Target, the papillomavirus protein E6: MEPQRAKNLVDYCKQQQISFFELELQCLFCKFVITLPDLASFHCKKLALVYRDGIAFAACAKCLRLSAIFENERYYTCSIKAYLLSDLIGRPLSEIAIRCENCMCLLDYIEKYDCICHGGYFHLVRGNWRGCCRNCYEHEG

Starting design, a 63-residue minibinder: QSIEEIEKQGNLPAIYAELMAEAKELKENGYDKEAEKVEKMIEKVQEILDRQKPVFDKMLGLN

In silico complex, binder last:
């Protein structure tokens, strides 16, 4: 049986027997070595490592943002008023995974509810719901 | 430019963003033929990025 590949940075560090500060991973997109703050951000966003030819890759924050823009433009399907999403899906809002349209973080329940309170929308992008996280919303002003 | 040359440049999301901005600028200034050339290059970059989508889906936790 083949050893299971680590899916996240913490398990990767355990598997390689290194500390987080010893990580030297390249970005899947730009191929540069990712800074430690960007790797911490990648982990906090609950993103999974991707393997190409046995080599683990993550993504830097800039390339995640650029990829999110590309996906919104290329794979946009529709928008729904945020208050309607739970009824449309038939699941509680807390159980519906929604990533930020700008940075790809997973929205927590309060961020999803804030979108409802703002009269905002969730967008369906290639089978995935997108919204705006607290941090990106505040920086847009 | 060939698909192989575009793939070797490496940072396709950044290249896509730059080409989109260039096409927009050209259209706004009335350079429609030049914009069409840039739009064809955008299509090639989109094609490559579309092929990468299953890999990126795994990163996002999708199947």
């Amino acid at each position: 049986m083949e050893p299971q590949r680590a899916k996240n940075l913490v398990d990767y560090c355990k598997q390689q027997q290194i500390s987080f500060f010893e990580l030297e991973l390249q970005c899947l997109f730009c191929k540069f070595v990712i800074t430690l703050p960007d790797l911490a951000s990648f982990h906090c966003k609950k993103l999974a490592l991707v393997y190409r030819d046995g080599i683990a890759f993550a993504a830097c924050a800039k390339c995640l943002r650029l990829s999110a823009i590309f996906e919104n433009e290329r794979y946009y399907t529709c928008s729904i008023k945020a208050y309607l999403l739970s009824d449309l899906i038939g699941r509680p809002l807390s159980e519906i995974a929604i990533r930020c349209e700008n940075c790809m973080c997973l929205l927590d329940y309060i961020e999803k509810y804030d979108c409802i309170c703002h009269g905002g929308y969730f967008h369906l992008v290639r089978g995935n719901w997108r919204g705006c996280c607290r941090n990106c919303y505040e920086h847009e002003g | 430019q060939s698909i192989e040359e575009i793939e070797k440049q490496g940072n396709l999301p950044a290249i896509y963003a730059e080409l989109m901005a260039e096409a927009k600028e050209l259209k706004e200034n009335g350079y429609d033929k030049e914009a069409e050339k840039v739009e064809k290059m955008i299509e090639k970059v989109q094609e490559i990025l579309d092929r990468q989508k299953p890999v990126f889906d795994k990163m996002l936790g999708l199947n």

The site on E6 included a helical stretch from K62 to Y75, loop residues such as L28, F29, L47, R99, M104 and R126, and strand residues such as V50 and R130. All structures and outcomes here were computed, and none was measured in an assay. Each candidate was made from the best design so far, called the template.

## Candidate 1: A17K, D50E, F56L

Against the starting template, A17K in helix 2 with D50E and F56L in helix 3 likely lost on binding. Neither design could be placed reliably on E6, so contacts offered no explanation.

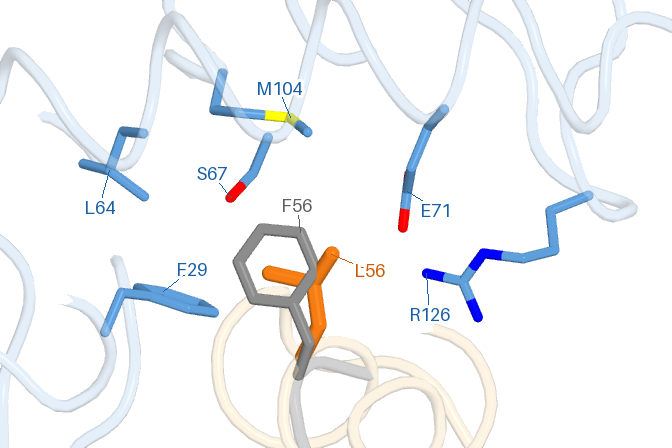
F56L near target F29, S67, E71 and M104, with the old side chain gray, the new one orange and target residues blue. These views use one predicted model apiece and draw its polar contacts as dashes; the discussion ignores those that don't recur across predictions.

## Candidate 2: F56L, L60K

With F56L and L60K, both in helix 3, predicted binding weakened. The pose remained uncertain, leaving the cause unknown.

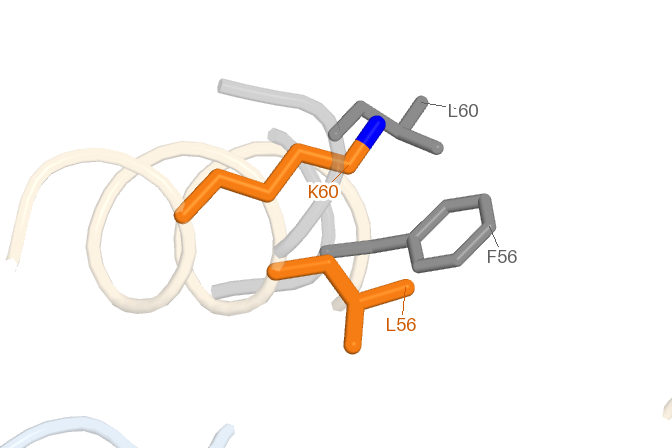
F56L and L60K, with the old binder laid onto the new pose and no target residue close enough to draw.

## Candidate 3: A14Q, Y16R

A14Q and Y16R in helix 2 improved predicted engagement, and a defined pose emerged. Binder Q14 hydrogen-bonded to target K62 and rested on L66, while binder R16 lay against target F70 and formed a salt bridge with E73. Both long side chains could pair a polar tip with nonpolar packing, which may have anchored the helix. This became the template.

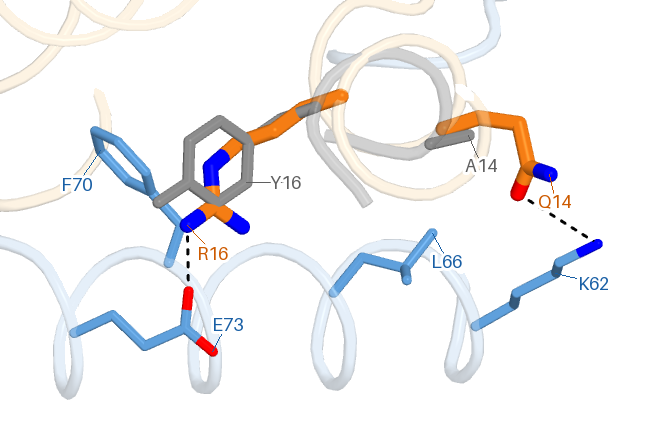
Y16R and A14Q with target K62, L66, F70 and E73.

## Candidate 4: L12N, K53L, M59I

The predicted consequence of L12N, K53L and M59I was much stronger binding. In helix 3, binder K53 had sat near target R126, positive against positive. Leucine removed that repulsion, kept the packing on Y75 and R126, and added F70 and E71.

Binder I59, like the methionine before it, occupied the hydrophobic pocket of target L28, F42 and V50, but touched L47 instead of A58 and A59. In the loop, N12 met target F29 and C30, where leucine had made no lasting contact. Binder Q14 traded its hydrogen bond for packing on target K62 and C63. The credit could not be divided, and all three changes were kept.

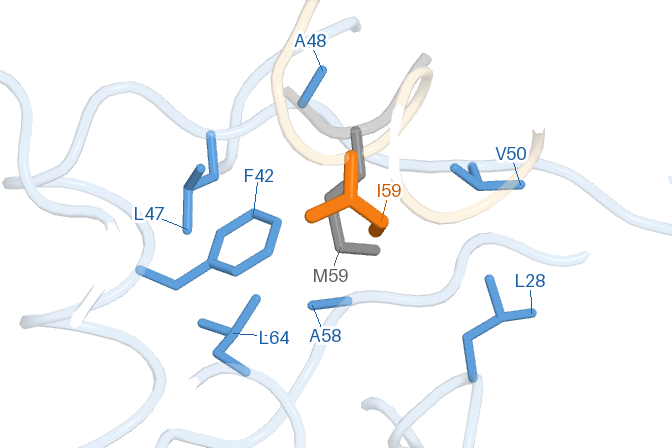
M59I among target L28, F42, L47 and V50.

## Candidate 5: R16W, Q52M, V55E

The model indicated that R16W, Q52M and V55E strengthened the interface. Binder W16 gave up the salt bridge but spread its ring over target I69, F70 and E73, suggesting that this patch did not require a positive charge. In helix 3, Q52 had only grazed target R52, whereas methionine packed against target L28 and F29. Binder position 55 exchanged contact with target L28 for a salt bridge to R52. All three entered the template.

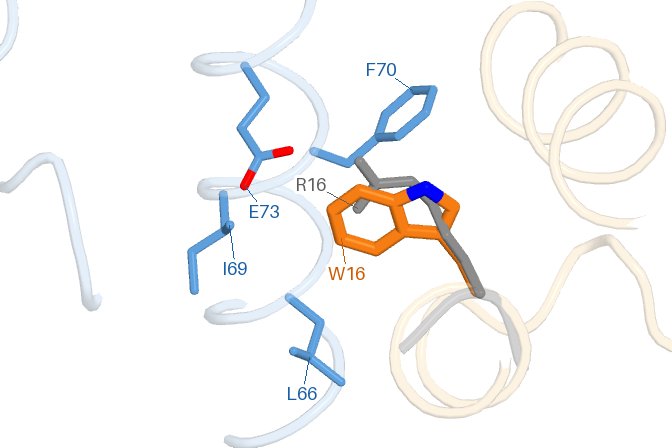
R16W beside target I69, F70 and E73.

## Candidate 6: N11S, D50E, L62M

Against the template, N11S, D50E and L62M likely tied on binding. Binder E50 preserved aspartate's salt bridge to target R74 and hydrogen bond to Y75, and also touched F70. In the binder's loops, faint contacts became firmer: S11 hydrogen-bonded to the backbone of target F29, and M62 packed against target N128. These additions brought no clear gain and were not kept.

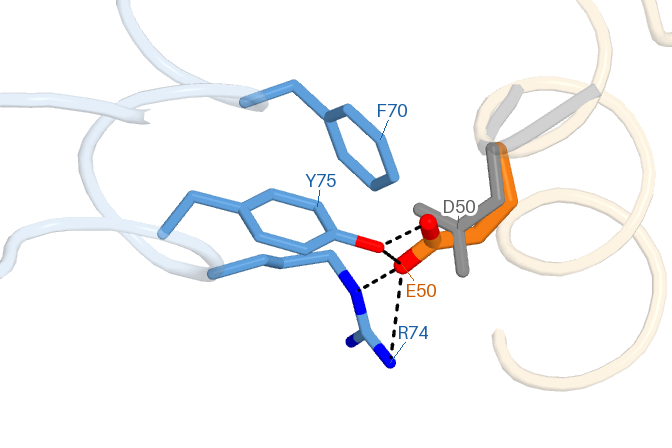
D50E with target F70, R74 and Y75.

## Candidate 7: K33E, K58R

For the K33E and K58R variant, predicted binding held about steady. Binder position 33, in helix 3, had no lasting target contact with either charge. Binder K58 had been close to the like-charged target R52, while arginine merely brushed A48 and V50. Both positions seemed peripheral, and the template stayed.

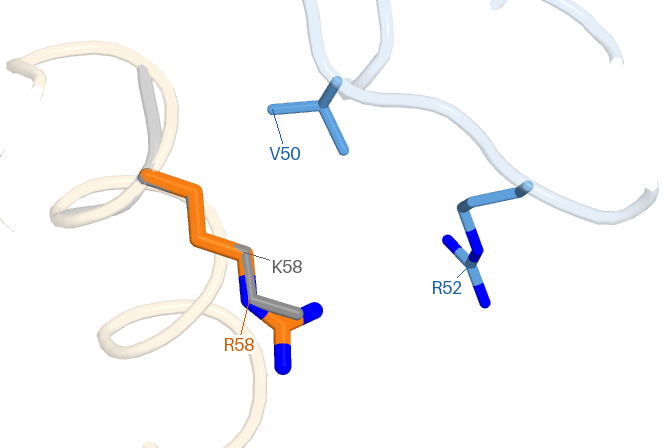
K58R near target V50 and R52.

## Candidate 8: I15Y, Q46N

I15Y and Q46N improved modelled engagement. Position 15 in helix 2 made no steady target contact before or after, and N46 in helix 3 lay against target F70 and R74 just as glutamine had. The contacts did not explain the gain. Both changes were carried forward.

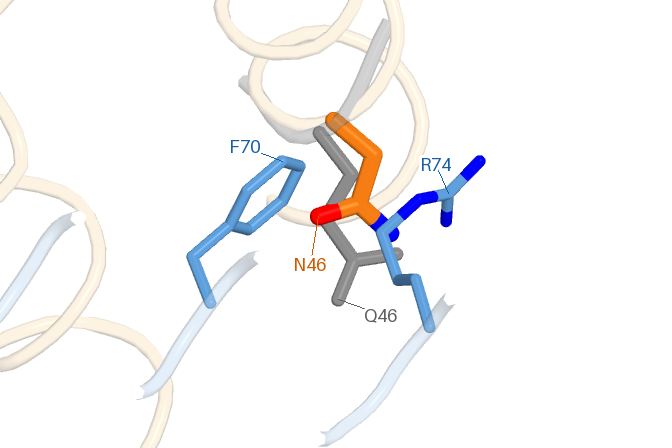
Q46N beside target F70 and R74.

## Candidate 9: N46E, L60E

N46E and L60E resulted in weaker predicted binding, although each added a salt bridge, to target R74 and R130 respectively. Binder L60, late in helix 3, had packed against target R99 and M104, with a backbone hydrogen bond to R99. Glutamate lost the R99 contacts and approached the negative target E71, while binder L53 came away from F70 and E71. Lost packing and repulsion may have outweighed the new charge pairs. The template was retained.

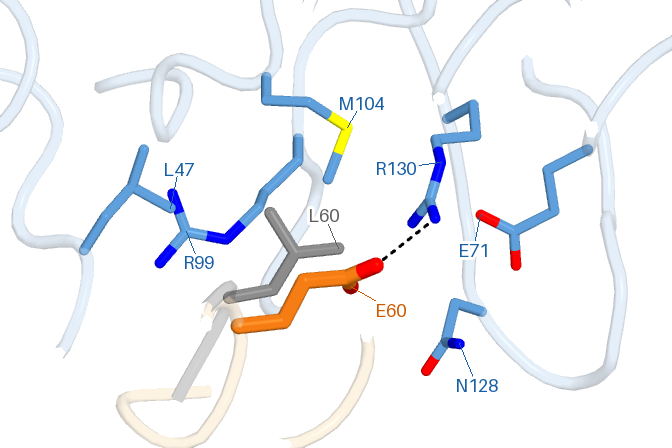
L60E among target E71, R99, M104 and R130.

## Candidate 10: Q14L, G61I

In the model, Q14L and G61I weakened the interface. Binder Q14 had touched target K62, C63 and L66, but leucine reached only L66. In the loop, I61 added bulk yet only skimmed target K46 and A48, and nearby binder I59 lost target L28, A58 and A59 while gaining F29. Replacing the flexible glycine may have disturbed that pocket fit. Neither change was kept.

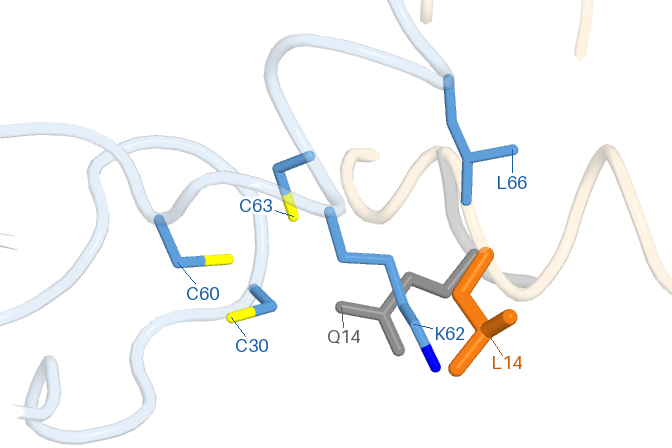
Q14L near target K62, C63 and L66.

## Candidate 11: D50E, I59V

D50E with I59V likely lost heavily to the template on binding. Binder I59 had contacted target L28, F42, L47, V50, A58 and A59. Valine, one carbon smaller, kept only L47 and the backbone hydrogen bond to A48, and picked up F29. The pose shifted, and binder E50 lacked the salt bridge to target R74. Since D50E had been tolerated in candidate 6, an underfilled pocket was the likelier cause. The pair was dropped.

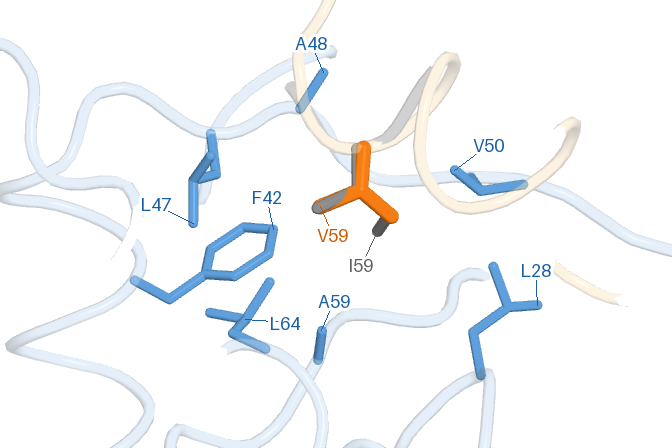
I59V among target L28, F42, L47 and V50.

## Candidate 12: P13Y, M52L, D57Y

With P13Y, M52L and D57Y, predicted binding fell sharply. Binder P13, in helix 2, had nestled against target F29, C63 and L66. Tyrosine left C63 for S67 and F70, and neighbouring N12 and Q14 lost packing, perhaps displaced by the larger ring. Binder L52 made only glancing contact with target F29, where methionine had packed. In helix 3, Y57 escaped aspartate's repulsion from target E71 and hydrogen-bonded to it, but forfeited the salt bridge to R126. None was kept.

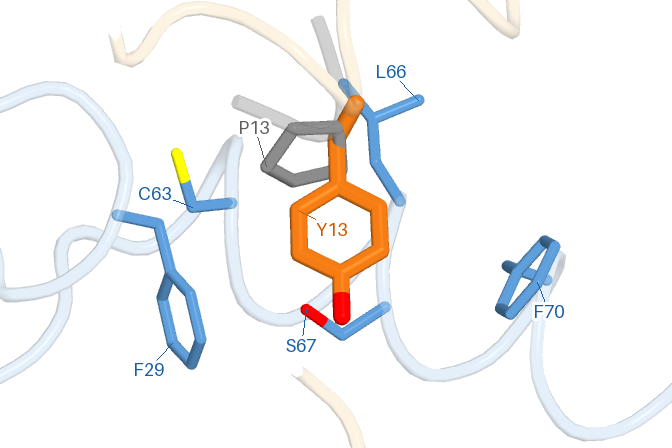
P13Y with target F29, C63, L66, S67 and F70.

## Candidate 13: P13S, I59A, L60Q

P13S, I59A and L60Q greatly reduced predicted engagement. Binder S13 held no steady contact, and A59 scarcely reached target A48, L49 and V50. Binder Q60 left target R99 and M104 for L47 and A48 as the pose moved. Stripping nonpolar surface from both helices probably left too little to hold them in place. The template stayed.

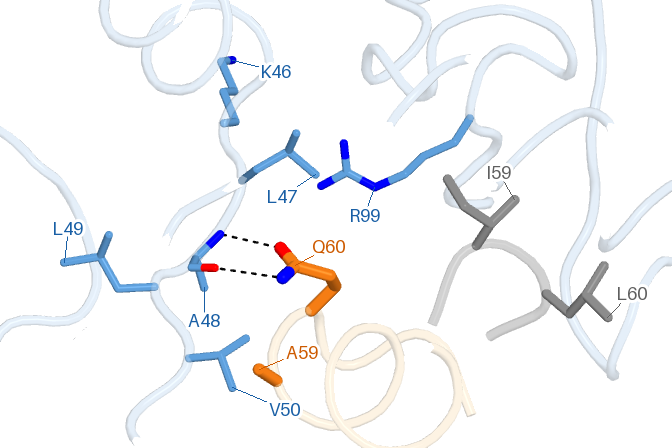
I59A and L60Q near target L47, A48, V50 and R99, with the old binder laid onto the new pose.

## Candidate 14: L49N, D50E, L60F

The computed consequence of L49N, D50E and L60F was far weaker binding. In helix 3, N49 still touched target F70, though with a polar group in place of leucine, and E50 kept its links to target R74 and Y75. Binder F60 packed against target L47, R99 and M104 but lost the backbone hydrogen bond. Binder L53 lost target F70 and E71, and F56 lost target A68, so the bulkier ring may have unseated the helix. The changes were discarded.

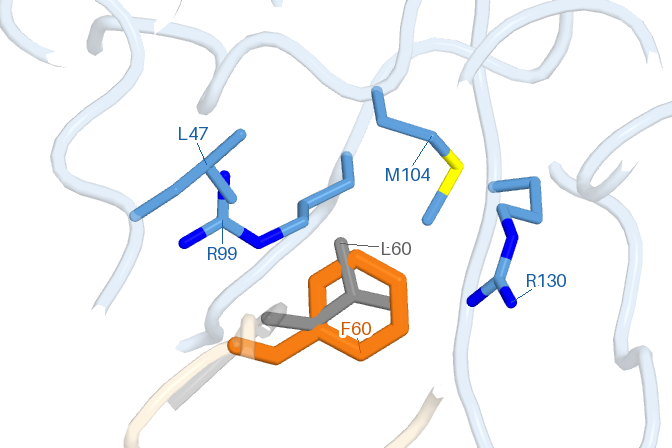
L60F among target L47, R99, M104 and R130.

## Candidate 15: L49F, D57E

The model suggested that L49F and D57E weakened the interface. Binder F49 extended leucine's contact with target F70 to F29 and S67. Binder E57, like aspartate, paired with target R126 while sitting near the negative E71. Binder I59 slipped off target A58 and A59, hinting at a poorer pocket fit, though the contacts gave no firm explanation. The template stood.

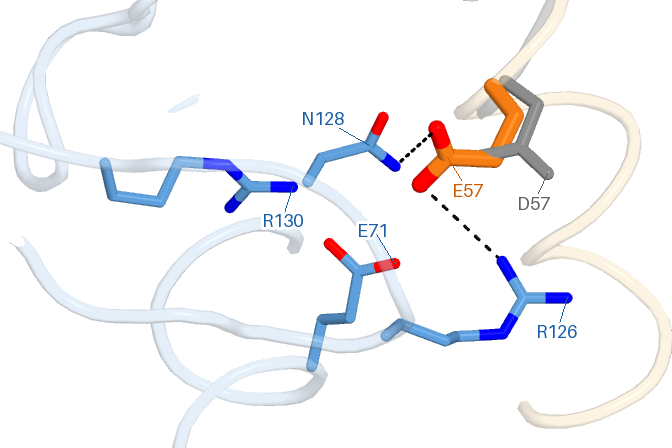
D57E with target E71, R126, N128 and R130.

## Candidate 16: P13F, Q14F, I59K

Against the template, P13F, Q14F and I59K likely lost by a wide margin on binding, and no reliable pose remained. Two large rings may have crowded the surface around target C63 and L66, and lysine would have brought a charge into the hydrophobic pocket. None was adopted.

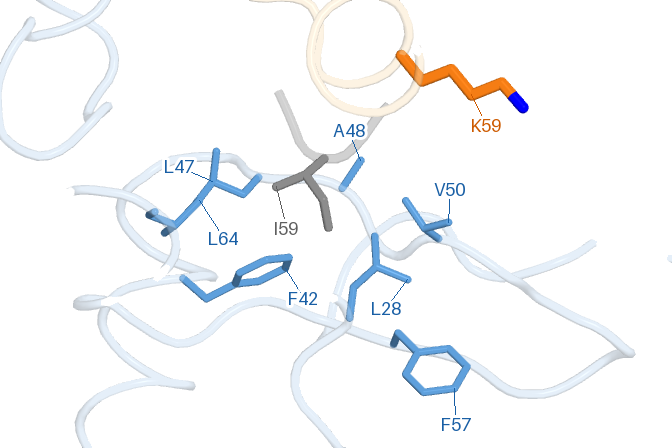
I59K near target L28, F42, L47 and V50, with the variant laid onto the earlier design's pose.

## The resulting design

Candidate 8 was the best overall, with a confidently modelled interface and far stronger predicted binding than the start. It carried L12N, A14Q, I15Y, Y16W, Q46N, Q52M, K53L, V55E and M59I.

Final sequence: QSIEEIEKQGNNPQYWAELMAEAKELKENGYDKEAEKVEKMIEKVNEILDRMLPEFDKILGLN

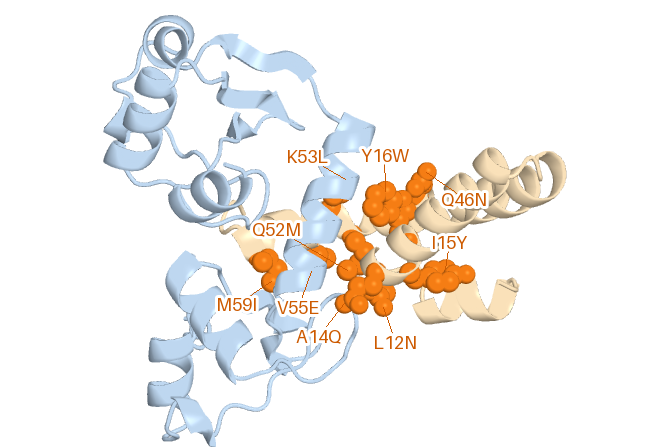
The final complex, with the target pale blue, the binder pale orange and side chains that differ from the start as orange spheres.

## What E6 wanted from a binder

The predictions favored close nonpolar packing from two helices, although changes always came in groups, so individual preferences remained inferences. In helix 3, binder I59 filled the pocket around target L28, F42, L47 and V50, and L60 lay against target R99 and M104. Binder L49, M52, L53 and F56 covered the surface spanning target F29, F70 and Y75. An acidic side chain suited binder position 50, facing target R74, and position 57, facing target R126.

In helix 2, the predictions favored compact P13 and Q14 against target C63 and L66, and a broad W16 over target I69, F70 and E73.

They disfavored smaller or charged residues at binder position 59, a positive charge at 53, and every tested replacement of P13, L49 or L60. Extra salt bridges or bulk brought no predicted benefit when existing packing was lost along with them.